# Minibinder variants against spore coat protein Z

The target is spore coat protein Z from Chengkuizengella.

Target sequence: MGHFDRSICNCCVCPMQCVLKQLMEQQITIDFLRTTFGQITIPFTINRIEDFIVFTDQGNIAICQIVALGSIMDAEIKLKPIRKDFTGECVCCEDPMTNLLNSMKKEKISIPSSTITEATIEEVGEGIVLLRDLMTNTGAEFVIGIASTCQLDIVAPPI

Starting binder sequence: PSEEVEEIASRLSPEDREIYLRAVRELREGRMSFKEAVLALKDVFKKDSELYYYMVKLLKRIAQ

Backbone model:
Amino acid sequence: MGHFDRSICNCCVCPMQCVLKQLMEQQITIDFLRTTFGQITIPFTINRIEDFIVFTDQGNIAICQIVALGSIMDAEIKLKPIRKDFTGECVCCEDPMTNLLNSMKKEKISIPSSTITEATIEEVGEGIVLLRDLMTNTGAEFVIGIASTCQLDIVAPPI
Amino acid sequence: PSEEVEEIASRLSPEDREIYLRAVRELREGRMSFKEAVLALKDVFKKDSELYYYMVKLLKRIAQ
């Protein structure tokens, strides 16, 4: 493994960028988006994605900071398959959370740091969980959600 | 839904009301999909998230 390994981008940030491109191509509104330190709750669509930055009329967003997002629209999202990689930084952080969530497919969870009180795990891929029928602490409901398994800190039972 | 359509319309500026009522008509008559209607209207409602979600629920019922 080299001094700087682009595979780090593949395990956490590249999967999120791939999903975001699919949402952009299908013109799916993003109706809430949580980052590590902030949120956007005004609905937007993605104008452009370049070099791991999402450009929107609500601001330009670093993809590596995206924790979770949701939409009132349905979409077909194709996830990269979960892979086993016994090298790199993903093994100790991303892979354990991905594998945990994959073992919980079709179960309901909450994601407290993203204020998601209930969501059903529909599919899990490399670095990504696809959620269905989300509810937040304000009672707002969303059809689909996307969360980064690298950025999730706590997965809990529904509240 | 005609009462709910008019209730929402009464809360919009005249310009935004025209955009909104056109989208509702196009959706009702099948010339516009639910997704297209939401995209056409998101900027009309972007400053009022509660009204936005109410409008979205109404459009879903109209599109059925």

All structures and changes in binding described here are computed predictions, not laboratory measurements.

## V56L

The mutation V56L, in helix 4 of the binder, is predicted to impair binding severely relative to the starting design, which serves as the template. V56 rests against target I72, whereas the leucine candidate has no reliable placement on the target. Leucine is just as hydrophobic but reaches farther, which suggests that space here is limited. The mutation is not kept.

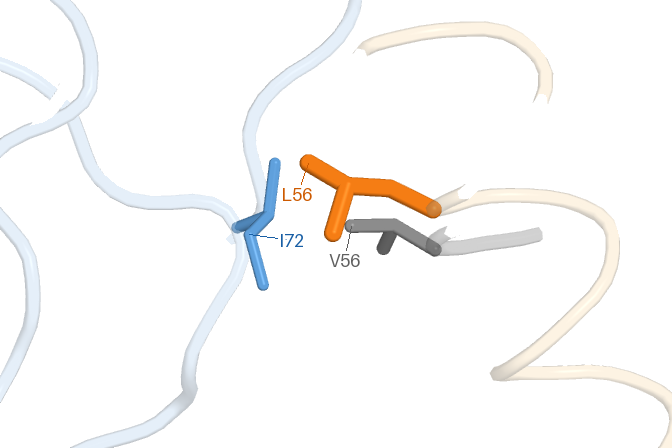
V56L beside target I72, with the old side chain in gray, the new one in orange and the target in blue. Throughout, dashed lines are the polar contacts of just the one model drawn; the description keeps to bonds found in a majority of the models.

## L39S

With L39S in helix 3, predicted binding is greatly reduced, and the template stays as it is. Binder L39 lies against target M73, and with serine the binding mode becomes uncertain. A short, polar side chain probably cannot replace the nonpolar surface that leucine offers the methionine.

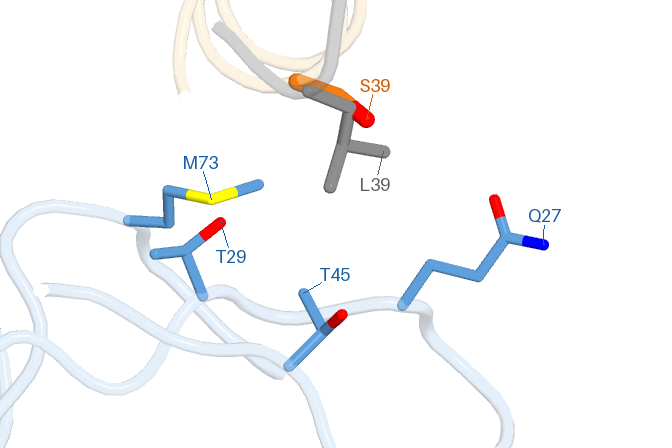
L39S with target Q27, T29, T45 and M73.

## K35T and Y52R

The candidate combining K35T and Y52R ranks far worse. In the template, K35 of helix 3 hydrogen-bonds to the backbone of target Q26 and lies along Q27 and M73, while Y52 of helix 4 hydrogen-bonds to target D31 and touches P43. The candidate forms no dependable modelled complex. Threonine may be too short and arginine a poor substitute for a ring, but their effects cannot be separated.

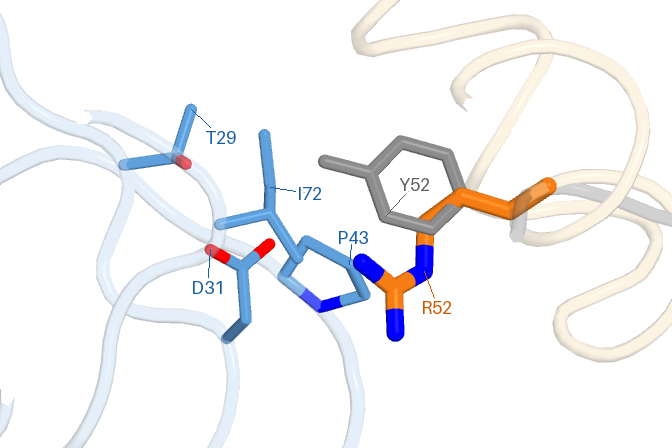
Y52R, overlaid on the template's pose, with target T29, D31, P43 and I72.

## F34L

F34L underperforms in silico by a wide margin and is dropped. The ring of binder F34, in helix 3, meets target I72; with leucine, the binder's position is unresolved. Hydrophobicity alone seems insufficient, and the size or flat face of the ring may matter.

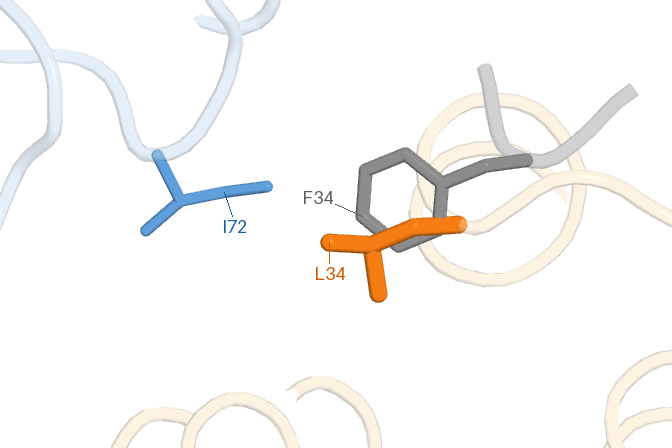
F34L beside target I72.

## L39D

The mutation L39D is predicted to be very harmful. It removes the binder leucine that contacts target M73 and leaves no well-defined complex. Aspartate is costly to shield from water, and its outcome, taken with that of serine, points to a need for nonpolar bulk here. The template retains L39.

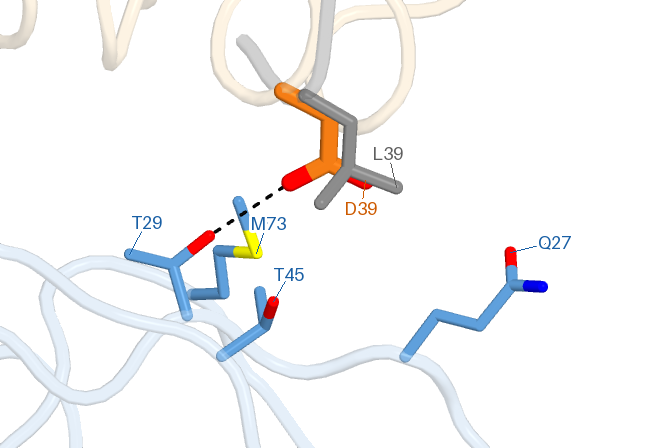
L39D with target Q27, T29, T45 and M73.

## K42Q and Y52T

Predicted binding falls sharply when K42Q and Y52T are made together. Binder K42, in helix 3, only grazes target T29 and T45, whereas binder Y52 engages target D31 and P43. The candidate cannot be placed with confidence. Loss of the tyrosine is the more plausible cause, since threonine has neither its ring nor its reach, but the pair does not establish this. Neither mutation is kept.

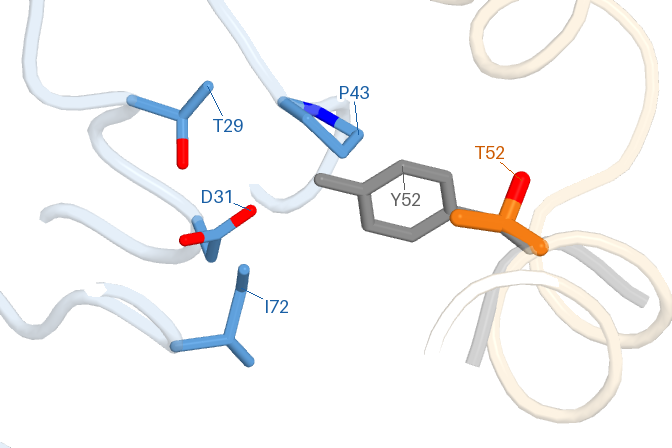
Y52T, overlaid on the template's pose, with target T29, D31, P43 and I72.

## L39A and Y53A

The double mutation L39A and Y53A ranks worse than the template. Binder Y53, in helix 4, hydrogen-bonds to the backbone of target D31 and contacts I72 and F142, while binder L39 covers target M73. Alanine removes most of both side chains, and no clear binding mode remains. Either truncation could be responsible.

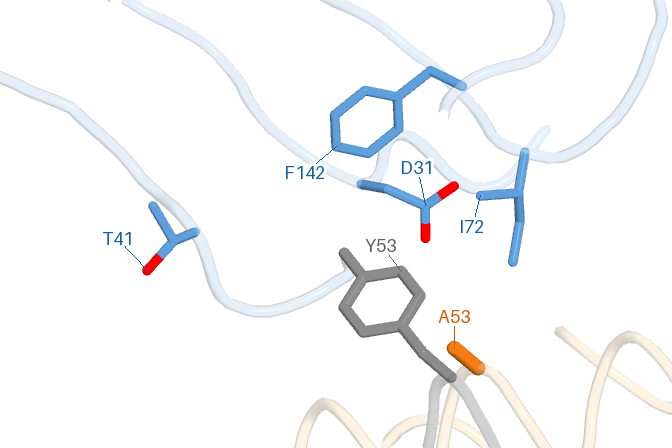
Y53A with target D31, T41, I72 and F142.

## K35Y and V38F

Together, K35Y and V38F are predicted to impair binding greatly. In helix 3 of the template, V38 sits against target I72 and M73, and K35 reaches the backbone of target Q26. With aromatic rings at both positions, the modelled arrangement is unreliable. Crowding near M73 and loss of the lysine's hydrogen bond are both possible causes.

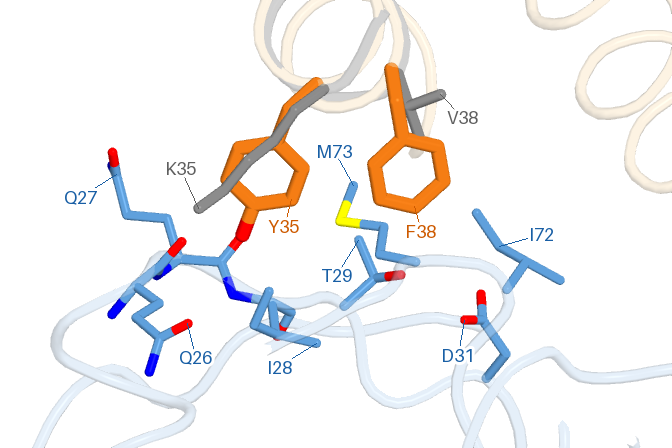
K35Y and V38F, overlaid on the template's pose, with target residues including Q26, Q27, I72 and M73.

## V38F and L39S

Pairing V38F with L39S gives a candidate that ranks far worse. The template's V38 and L39 both touch target M73, with V38 also meeting I72, but the candidate has no trustworthy fit. L39S alone already carries a large predicted penalty, so this pair says little about phenylalanine.

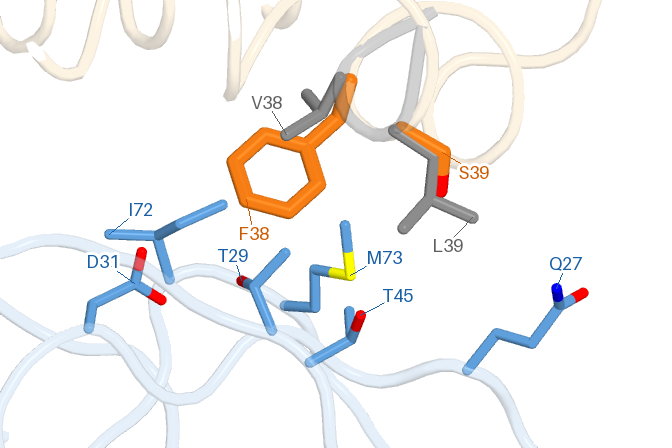
V38F and L39S, overlaid on the template's pose, with target residues including Q27, T29, I72 and M73.

## K42S and V56W

A candidate carrying K42S and V56W strongly underperforms in silico, leaving the starting design as the template. Binder K42 has only a glancing contact with target T29 and T45, and binder V56 abuts target I72; the new residues' contacts cannot be assigned. Tryptophan may overfill position 56, as leucine appears to, although serine could contribute.

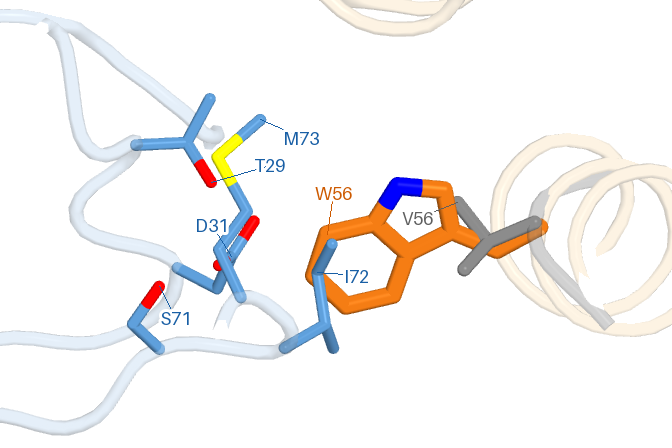
V56W, overlaid on the template's pose, with target T29, D31, S71, I72 and M73.

## Y53L

With Y53L, predicted binding is greatly improved, and this candidate becomes the template. The tyrosine's hydrogen bond to the backbone of target D31 and its contact with I72 disappear, and leucine settles against target A140 and F142. Elsewhere, binder K42 gains a salt bridge with target D57, and binder Y52 adds packing against D31.

The smaller, nonpolar side chain may let both helices seat more favorably. A hydrogen bond is not always worth preserving, because its partners must give up bonds to water in order to form it.

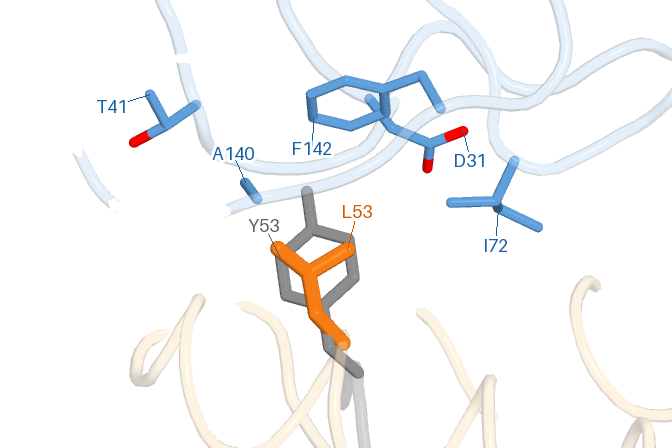
Y53L with target D31, T41, I72, A140 and F142.

## K35R and Y52H

On the new template, K35R with Y52H is predicted to be very harmful and is not kept. Binder K35 and Y52 supply hydrogen bonds to the target's Q26 backbone and to D31, respectively, and their replacement leaves the complex ill-defined. Arginine preserves the charge and histidine an aromatic ring, so exact geometry probably matters at one or both positions.

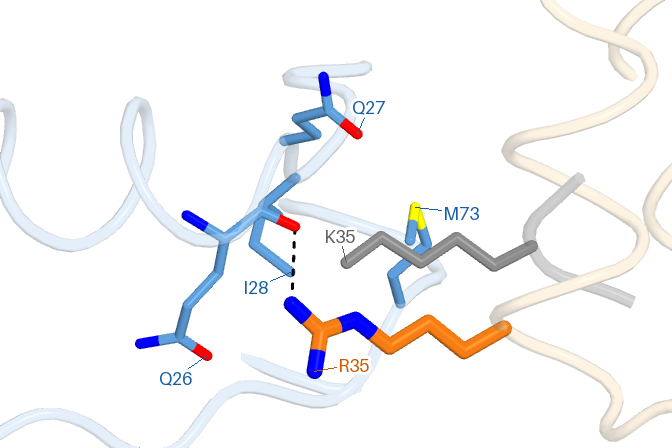
K35R with target Q26, Q27, I28 and M73.

## K60M

K60M, in helix 4, ranks far worse than the template. Binder K60 donates a hydrogen bond to the backbone of target I72. Methionine still lies against I72 but has no donor group. The two side chains are similar in length, which suggests that the charged amino tip is what this site favors. Lysine stays.

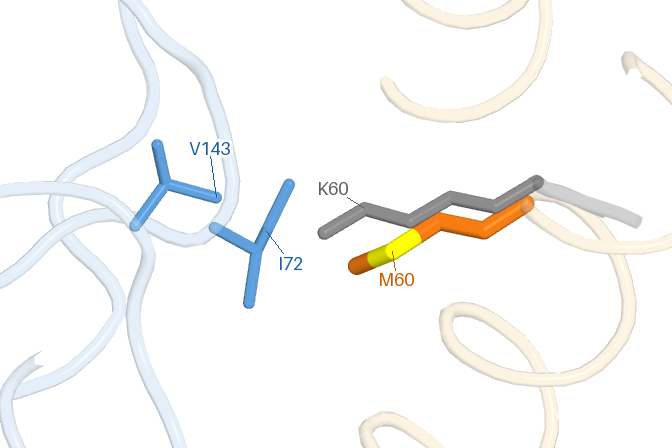
K60M with target I72 and V143.

## K35N and Y52N

Introducing K35N and Y52N greatly reduces predicted binding. The template's K35 spans target Q26, Q27 and M73, and its Y52 lies across target D31 and P43, while the candidate finds no convincing orientation. Asparagine can form hydrogen bonds, but it probably lacks the reach and packing surface needed at one or both sites.

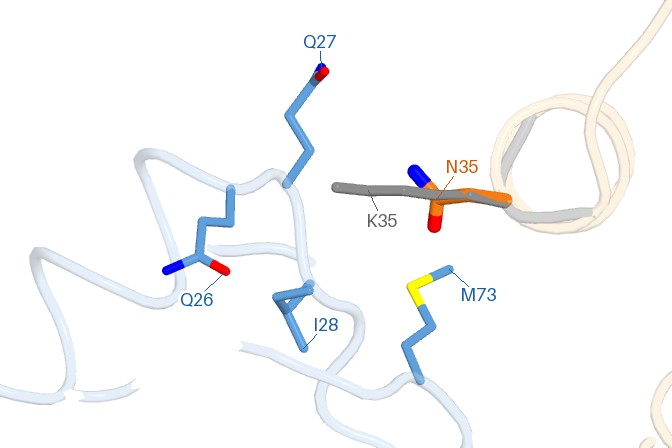
K35N, overlaid on the template's pose, with target Q26, Q27, I28 and M73.

## K42L

The K42L candidate outperforms the template in silico and replaces it, carrying Y53L forward. Binder K42 contacts target P43 and T45 and forms a salt bridge with D57. Leucine gives up that bridge and nestles against target T29, P43 and F44. In addition, binder L39 now touches target Q27, and binder K46 meets target I42 and P43. Broader packing along these target loops appears to outweigh the lost charge pair.

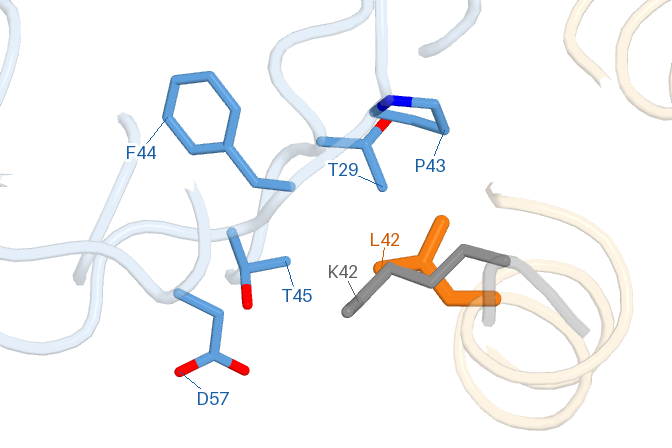
K42L with target T29, P43, F44, T45 and D57.

## L42P

L42P is predicted to impair binding severely, so leucine is retained. Proline makes no consistent contact in place of those with target T29, P43 and F44. Binder L39 also loses target Q27, and binder K46 loses target I42. Proline lacks the backbone NH used in helical hydrogen bonding, so distortion of helix 3 could explain why the losses extend a turn in each direction.

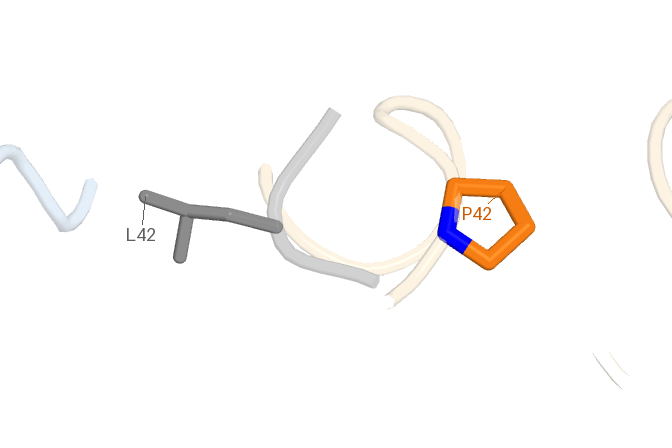
L42P, with the template binder overlaid on the candidate's pose and no target residue near enough to be drawn.

## K46R and V56G

The combination of K46R and V56G is predicted to be helpful, and both mutations enter the template. In helix 3, R46 keeps the lysine's contacts with target I42 and P43, and adds contact with Q58, a hydrogen bond to the P43 backbone and a salt bridge with D57. Binder G56 only brushes target I72, against which valine sat. Meanwhile, binder F34, Y52 and L53 pick up contacts with target M73, I72 and F142, respectively.

Arginine's broad guanidinium group suits a site offering both a backbone carbonyl and a carboxylate, and glycine may let its neighbors approach more closely. Neither mutation is tested alone, so the gain belongs to the pair.

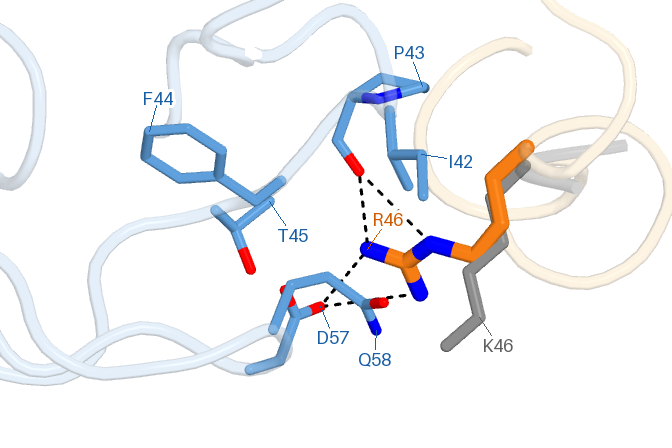
K46R with target I42, P43, F44, T45, D57 and Q58.

## V38F

Made by itself, V38F ranks far worse than the template and is not kept. Phenylalanine preserves valine's contacts with target I72 and M73 and adds T29. However, binder F34 loses target M73, binder Y52 loses target I72, and binder D43 comes close to the like-charged target D57. The larger ring seems to shift the binder, gaining a local contact at the expense of the surrounding fit.

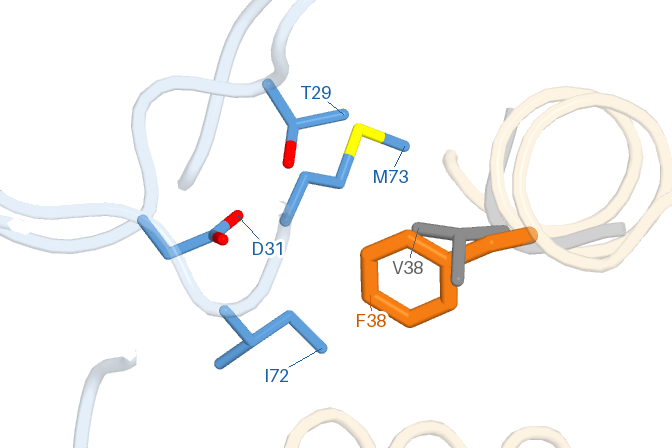
V38F with target T29, D31, I72 and M73.

## Y53L, K42L, K46R and V56G combined

The best-ranked design carries Y53L, K42L, K46R and V56G. Its predicted binding is far better than that of the starting design, and its interface is modelled with confidence.

Final binder sequence: PSEEVEEIASRLSPEDREIYLRAVRELREGRMSFKEAVLALLDVFRKDSELYLYMGKLLKRIAQ

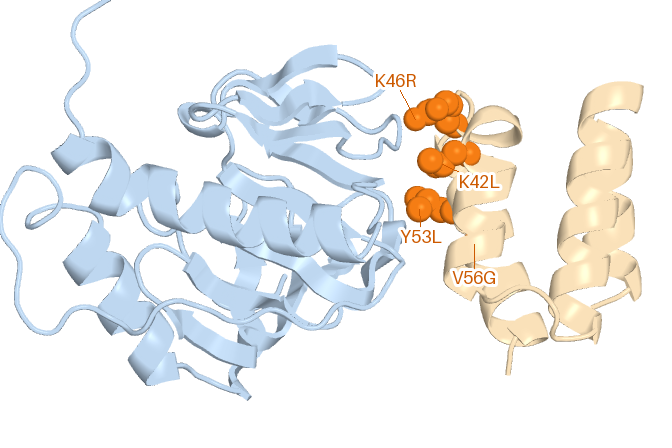
The whole final complex, with the target in pale blue, the binder in pale orange and side chains that differ from the start as orange spheres.

## What this target wants from a binder

The predictions favor a closely fitted nonpolar patch on helix 3 around target I72 and M73: an aromatic ring at binder position 34, a compact valine at 38 and leucine at 39. They also favor leucine at 42, against target T29 and P43, and leucine over tyrosine at 53 in helix 4, against target F142.

Around this patch, the favored polar side chains are long. Binder K35 and K60 reach the target backbone at Q26 and I72, and binder Y52 hydrogen-bonds to target D31, although positions 35 and 52 are varied only in double mutations. Arginine at 46, facing target P43 and D57, is favored in combination with glycine at 56.

The predictions disfavor extra bulk at binder positions 38 and 56, small polar or acidic residues at 39, proline at 42 and loss of the amino group at 60. Even conservative exchanges such as F34L and V56L carry large predicted costs, so the fit around target I72 appears to depend on side-chain shape as well as hydrophobicity.